# Mutating a minibinder against a Spo0A homolog

The target is a stage 0 sporulation protein A homolog from Bacillota, possibly a single domain of it. The site is a mostly helical surface with adjoining loops, facing the second and third helices of an 86-residue minibinder. All structures and outcomes here are computed, so read every binding effect as a prediction.

Target: MDNKRVLIIEDDVEINKLLSKILEEANINSVPAYSGTEGLLQFKTNKFDLILLDLMLPGINGEEFLKELRETSLIPVIIISAKSTLDDKVGLLRLGADDYITKPFAKEEVKARVEVQLRRREFLNNKEENILVWKDLILDKKQRIVKLKEESMDLTNSEFDILQLLMENPKKVFSKRNIFEKIGKGLYLGDDNTISVHVSNIRKKFLKVTKEEYIKTVWGIGFILD

Starting binder: MMELYRKYRYFIKNSNDPFAPFLDFVRELAKVVEDKEFLKELLEIVEEARDAYYKSGGKLSREEYIKLFLKYMKRIEKLIKKYEAQ

Backbone model:
């Protein structure tokens, strides 16, 4: 985080200062811009790791800025806006925003979302060796992202860990107890029957995308990715 | 670049909010120039213009704001001519 630079594009001076101070408390350097035009010039003349972008700007608005930016750059962009509807959020993510913060915002939310994006950017730029692939199923171990037939899947932490274990060892049968011990590291106090629930949940989520069966039950023994 | 300059100088003179066409001009100029030293000097001019605008606190007349931004437009004209002379 120490050498990371964030461009803050926000015309309200007090909000811009507040964001800068929040980032400073997280040991993140920032540069203010007070219009889309200043933001463009800053971006073309300096290196940045992330942009905090307000939608309501003088001159071009934030949506126009994002559209133009995405013609040439994949830099992480977090939108900050009073617009809070689901349709607004979906629209901005479709334009290429990576995340969204609704005004008014909590200091801890700003810190957390910025830190997440800075870690993801670092991984994408440096390395892709932790990608697991099985047929149309893709799992990114570092980013904790799962896609099936190019559709993103929302998995819980337990669901993700089970799927990762199976994808690391395709065609190997794992008992419920074996899975529980490997993902729990001996610290989980639940029983191994929760593993069946998690696998069922994964299967239900896969069924929304395809009828093809990826995780199969070996009756009396356990589960296999086949 | 000078065609773009003359177009936006006209817009600034006829604007109720000269800051908007000034920012539009700079953005359009930044799209057609890739020279980083030009862009850095342009950014400095924009930063000074913005600071002058905020220091005024909305207390200037429309004509006074037009004069303010025409002053910064002249500095951009000089920058364009310097760049084209190279």
């Amino acid at each position: 985080m120490d050498n990371k630079r964030v461009l803050i594009i926000e015309d309200d001076v007090e909000i811009n200062k507040l964001l800068s101070k929040i980032l400073e408390e997280a040991n993140i350097n920032s540069v203010p811009a007070y219009s889309g035009t200043e933001g463009l010039l800053q971006f073309k003349t300096n290196k940045f790791d992330l942009i905090l972008l307000d939608l309501m700007l003088p001159g071009i608005n934030g949506e126009e800025f994002l559209k133009e930016l995405r013609e040439t750059s994949l830099i992480p962009v977090i939108i900050i806006s009073a617009k809070s509807t689901l349709d607004d959020k979906v629209g901005l993510l479709r334009l290429g925003a990576d995340d969204y913060i609704t005004k008014p915002f909590a200091k801890e939310e700003v810190k957390a979302r910025v830190e997440v994006q800075l870690r993801r950017r670092e991984f994408l730029n440096n390395k892709e060796e932790n990608i697991l692939v099985w047929k149309d199923l893709i799992l990114d171990k570092k980013q904790r992202i799962v896609k099936l037939k190019e559709e993103s899947m929302d998995l819980t932490n337990s669901e993700f860990d089970i799927l990762q274990l199976l994808m690391e060892n395709p065609k190997k049968v794992f008992s419920k107890r074996n899975i529980f011990e490997k993902i729990g590291k001996g610290l989980y106090l639940g029983d191994d029957n929760t593993i069946s629930v998690h696998v069922s949940n994964i299967r239900k989520k896969f069924l929304k995308v395809t009828k093809e069966e990826y995780i199969k039950t070996v009756w009396g023994i356990g589960f296999i990715l086949d | 670049m000078m065609e773009l300059y003359r177009k936006y100088r006209y817009f600034i003179k006829n604007s109720n909010d000269p800051f908007a066409p000034f920012l539009d001009f700079v953005r359009e100029l930044a799209k057609v120039v890739e020279d980083k030293e030009f862009l850095k000097e342009l950014l400095e001019i924009v930063e000074e213009a913005r600071d002058a605008y905020y220091k005024s606190g909305g207390k200037l007349s429309r004509e006074e704001y037009i004069k303010l931004f025409l002053k910064y437009m002249k500095r951009i004209e000089k920058l364009i001519k310097k760049y084209e002379a190279q």

Mutations are always in the binder, and the residues they contact are the target's. Each trial builds on the current lead, initially the starting binder.

## Trial 1: A30->L, K36->Q

In helix 2, A30 makes a backbone hydrogen bond to target K44; in helix 3, K36 grazes K44 and T45. Predicted binding rises with these mutations, and both carry forward. L30 lies against target L40, L41 and K44, while Q36 hydrogen-bonds to the K44 backbone. Added hydrophobic burial and less positive charge near K44 may both help, despite a few contacts lost elsewhere.

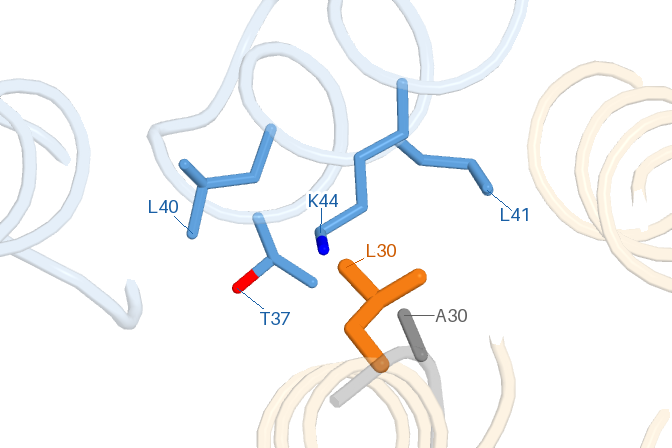
A30->L by target L40, L41 and K44, with the old side chain gray, the new orange and target residues blue. Only one of the repeated predictions is pictured each time, with dashes for its possible hydrogen bonds; the text counts only contacts that most of the models share.

## Trial 2: L42->E, L43->I, R50->N, Y54->W

Along helix 3, both leucines touch target L41, L43 also touches Q42, R50 pairs with E38, and R50 and Y54 meet Y34. The modelled variant engages the target far worse than the current lead. The binder relocates, putting I43 against target L86, K89 and V90. Losing leucine packing and a salt bridge together probably undermines the original site.

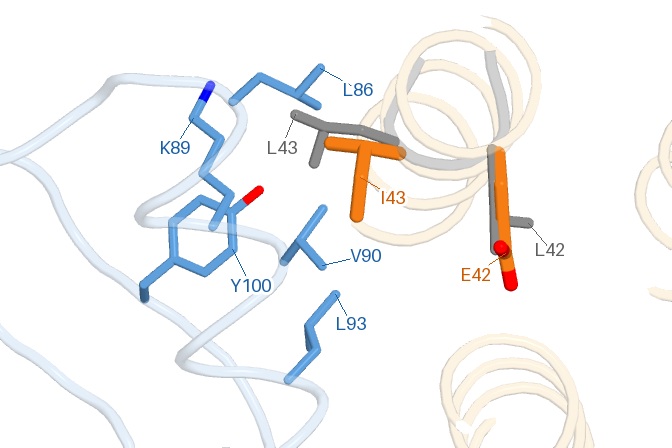
L43->I and L42->E near target L86, K89 and V90, with the old binder laid onto the new pose.

## Trial 3: F19->Y, A20->L, V33->T, V46->F

F19 and A20 (helix 2) and V33 (loop) make no lasting target contact; V46 (helix 3) touches L41. The set is predicted to favor binding and becomes the current lead. F46 covers target E38 and L41, Y19 reaches P58, L20 brushes P58 and G59, and T33 stays clear. Binder E34 also gains a salt bridge to K44. Broader packing plausibly explains the gain, though no mutation is isolated.

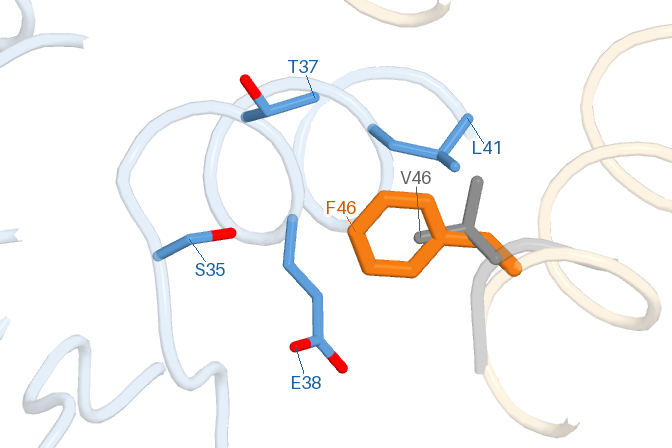
V46->F beside target T37, E38 and L41.

## Trial 4: E34->K, L43->R, F46->L, R50->A

E34 and R50 form salt bridges with target K44 and E38, while L43 and F46 share L41. This variant is a much weaker predicted binder than the current lead. R43 adds hydrogen bonds to target T45, but the pose shifts, both salt bridges vanish, and binder Y19 and L23 lose contacts. The new bonds apparently cannot compensate.

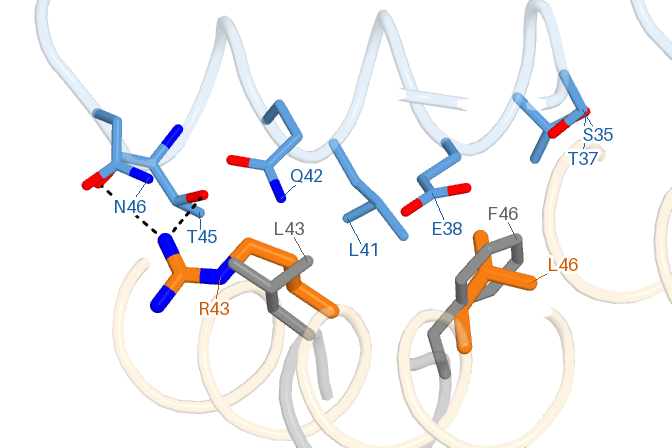
L43->R and F46->L near target E38, L41 and T45.

## Trial 5: R27->Y, L43->T, E47->N, R50->E

R27 touches target I60 and pairs with E68, L43 covers L41, E47 hydrogen-bonds to Q42, and R50 pairs with E38. Here the prediction is that binding falls sharply. No reliable pose emerges. Removing both arginines, with a glutamate now facing E38, probably spoils the charge match.

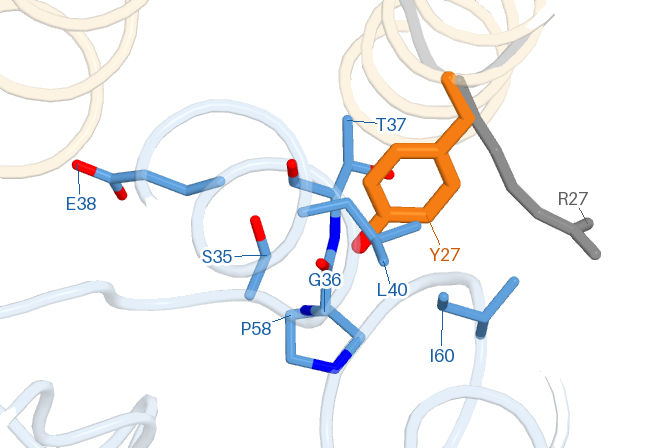
R27->Y near target T37, P58 and I60, with the variant laid onto the earlier pose.

## Trial 6: L30->R, L39->F

L30 and helix 3's L39 both contact target L41, and L30 also meets L40 and K44. Computed binding drops steeply. The binder moves, with R30 on target L93 and G96, and F39 on R94. Arginine likely suits neither the original leucine patch nor neighboring K44, and phenylalanine may crowd it.

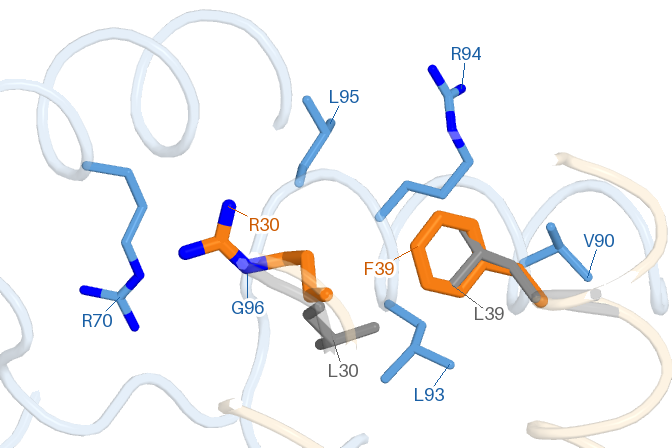
L30->R and L39->F near target L93, R94 and G96, with the old binder laid onto the new pose.

## Trial 7: L23->F, K40->D, L42->R, E47->K

L23 nestles among target S35, T37 and P58; K40 touches T45, L42 touches L41, and E47 bonds to Q42. With these mutations, predicted engagement is far worse than the current lead's. The binder finds no dependable placement. An oversized ring at 23 or a charge against target L41 could be responsible.

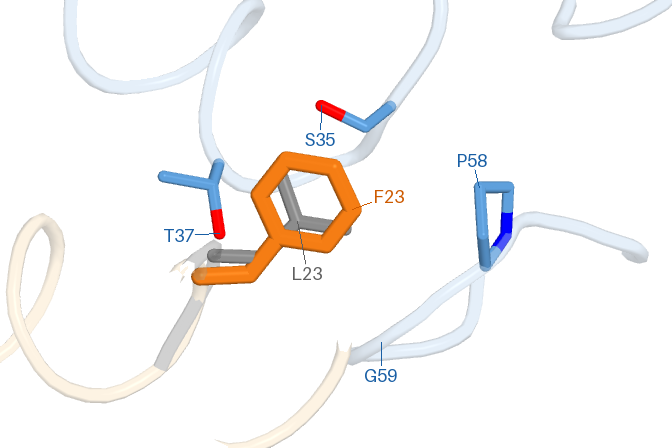
L23->F by target S35, T37 and P58, with the variant laid onto the earlier pose.

## Trial 8: E34->R, L42->R

E34 pairs with target K44, and L42 rests on L41. The pair is predicted to be strongly unfavorable, and the pose becomes uncertain. One arginine would face a like charge and the other a hydrophobic surface, so either could hurt.

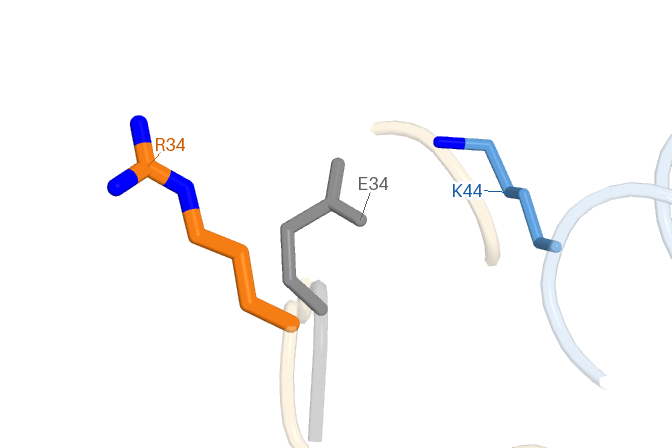
E34->R by target K44, with the variant laid onto the earlier pose.

## Trial 9: E34->M, F46->Y

E34 supplies the salt bridge to target K44, and F46 lies across E38 and L41. Against the current lead, this is a far weaker binder in the model, with no convincing pose. Tyrosine's hydroxyl may be awkward to bury, but its effect cannot be separated from the lost charge.

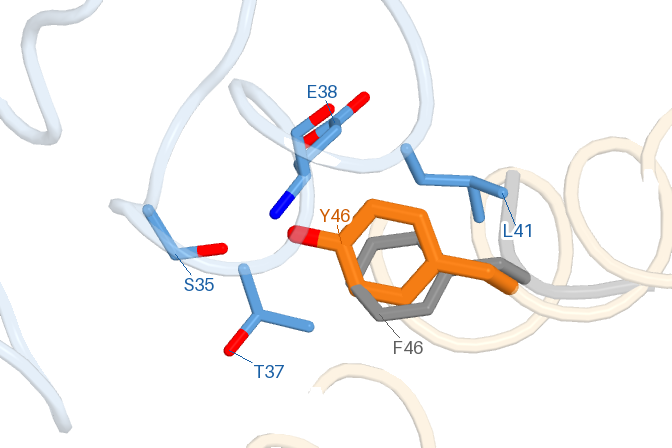
F46->Y near target E38 and L41, with the variant laid onto the earlier pose.

## Trial 10: K40->L, L42->I, L43->V, R50->N

These helix 3 residues contact target T45, L41, Q42, Y34 and E38. The prediction: binding is down by a wide margin. The binder resettles with its L40 and V43 on target L86 and V90. Beta-branched side chains may fit L41 poorly, while extra exposed hydrophobicity could favor the other patch.

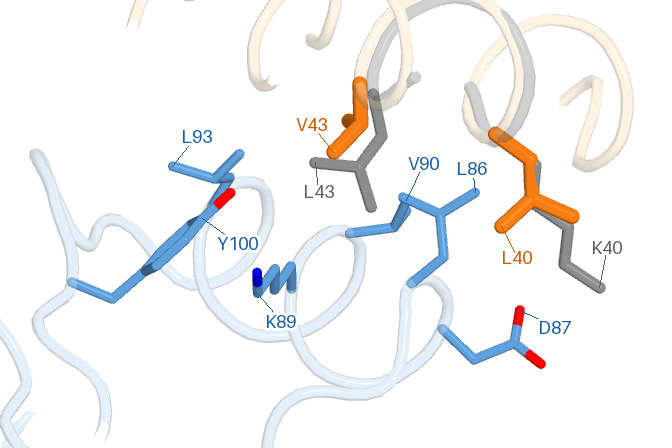
L43->V and K40->L near target L86 and V90, with the old binder laid onto the new pose.

## Trial 11: L30->M, E34->W, L39->M, Y54->H

L30 and L39 touch target L41, E34 pairs with K44, and Y54 contacts V13, Y34 and the D11 backbone. Predicted binding stays about level, so the current lead stands. M30 keeps leucine's contacts, M39 only skims L41 and T45, and H54 retains V13 and Y34. The K44 salt bridge and D11 hydrogen bond both disappear, suggesting neither is essential.

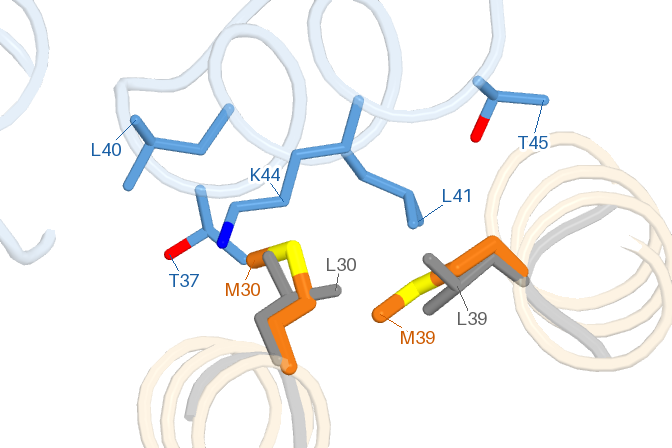
L30->M and L39->M around target L40, L41 and K44.

## Trial 12: L39->I, L43->V

Both leucines sit on target L41, with L43 extending to Q42. This variant is expected to engage the target much less well than the current lead. The binder shifts to the patch around target L86, V90 and L93. Both replacements remain hydrophobic, so shape is the likely problem: they branch nearer the backbone and suit helices less well.

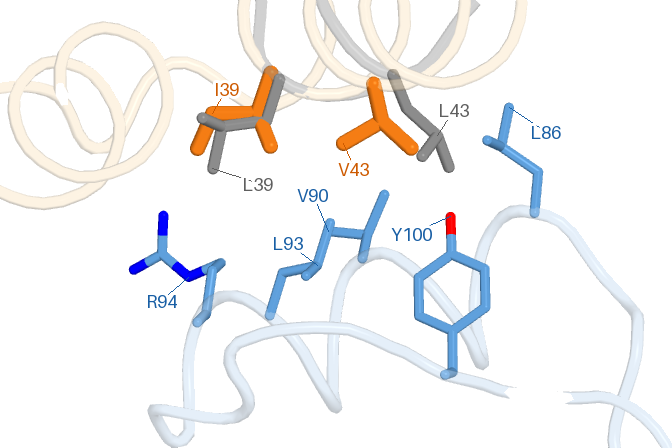
L43->V and L39->I near target L86, V90 and R94, with the old binder laid onto the new pose.

## Trial 13: Y19->I, Q36->L, L43->F, Y54->K

Y19 touches target P58, Q36 bonds to the K44 backbone, L43 covers L41, and Y54 meets V13 and Y34. The combination is highly unfavorable for predicted binding. No pose is trustworthy, leaving the cause unclear, although leucine cannot make Q36's side-chain hydrogen bond.

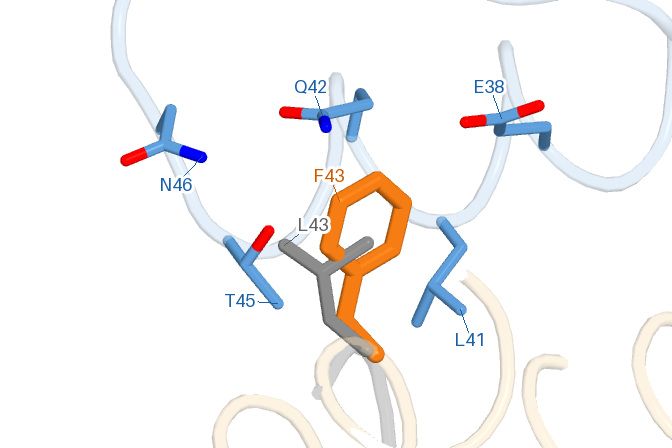
L43->F near target L41, Q42 and T45, with the variant laid onto the earlier pose.

## Trial 14: Y19->W, L20->A, L43->K, F46->M

Y19 and, lightly, L20 touch target P58; L43 and F46 contact L41. The variant is a weaker predicted binder than the current lead. K43 and M46 preserve the old contacts, but W19 only grazes P58, A20 loses touch, and binder L23's backbone bond to T37 goes. Looser helix 2 packing may contribute.

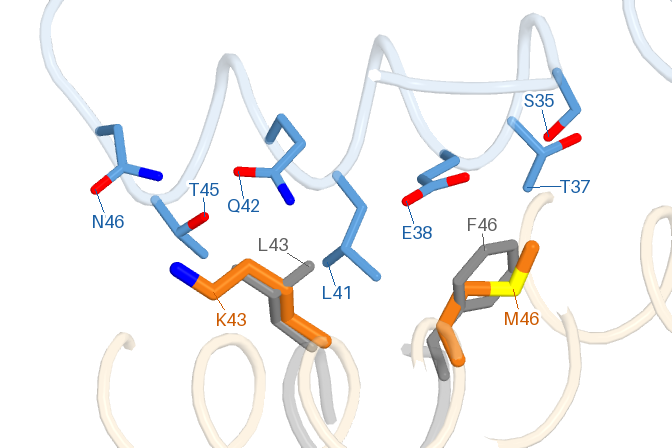
L43->K and F46->M near target E38, L41 and Q42.

## Trial 15: L23->N, Y54->E

L23 lies against target S35, T37 and P58, while Y54 spans D11, V13 and Y34. In the model, binding is down substantially. N23 hydrogen-bonds to S35, but both it and binder Y19 miss P58, and E54 keeps only V13. Polar side chains seem poor substitutes for this packing, and E54 may repel target D11.

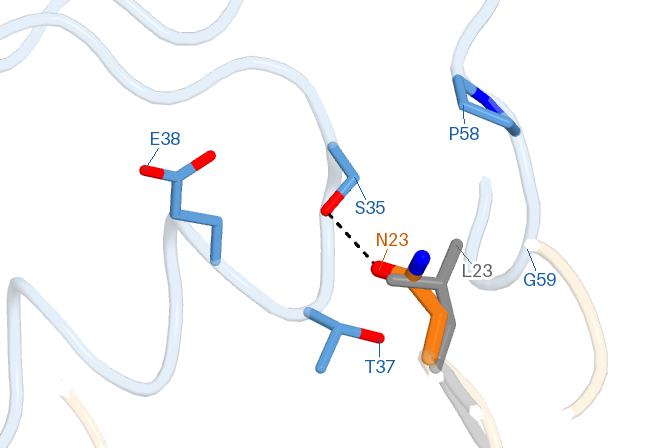
L23->N among target S35, T37 and P58.

## Trial 16: K40->M, R50->Q

K40 touches target T45; R50 lies on Y34 and pairs with E38. Predicted binding drops heavily. The binder moves, placing M40 on target L86 and Q50 loosely near D99 and R113. Every variant lacking R50 fares badly, suggesting an anchoring role, though none changes it alone.

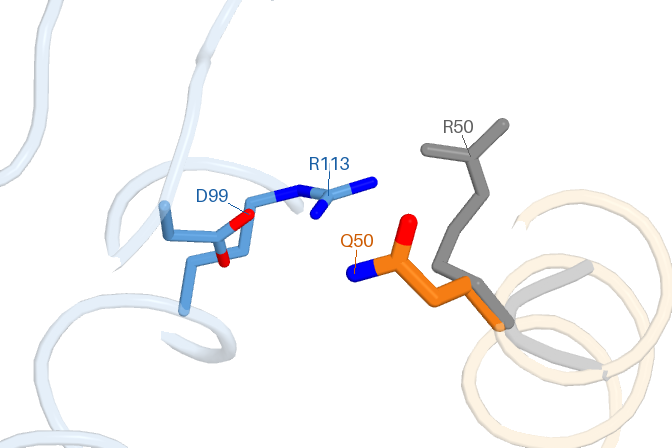
R50->Q near target D99 and R113, with the old binder laid onto the new pose.

## What the predictions favor

The best design comes from trial 3 and carries F19->Y, A20->L, A30->L, V33->T, K36->Q and V46->F. Its modelled interface is confident, and its predicted binding is far better than the starting binder's.

Final binder: MMELYRKYRYFIKNSNDPYLPFLDFVRELLKVTEDQEFLKELLEIFEEARDAYYKSGGKLSREEYIKLFLKYMKRIEKLIKKYEAQ

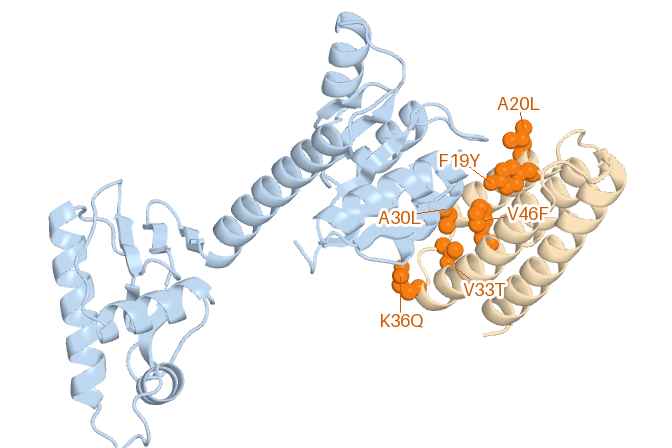
The final complex, with the target pale blue, the binder pale orange and changed side chains as orange spheres.

The predictions favor a hydrophobic cluster around target L41: binder L30, L39, L42, L43 and F46, with methionine apparently tolerated at 30 and 39. Binder L23 and Y19 cover target P58, and an aromatic at 54 meets V13 and Y34. Around this core, they favor R50 opposite target E38, R27 opposite E68, Q36 at the K44 backbone and K40 beside T45. Binder E34's salt bridge looks dispensable.

With the caveat that mutations always come in groups, the models argue against charged or beta-branched replacements in the L41 cluster, a polar residue at 23, removing R50, and a hydrophobic residue at 40, which accompanies migration toward target L86.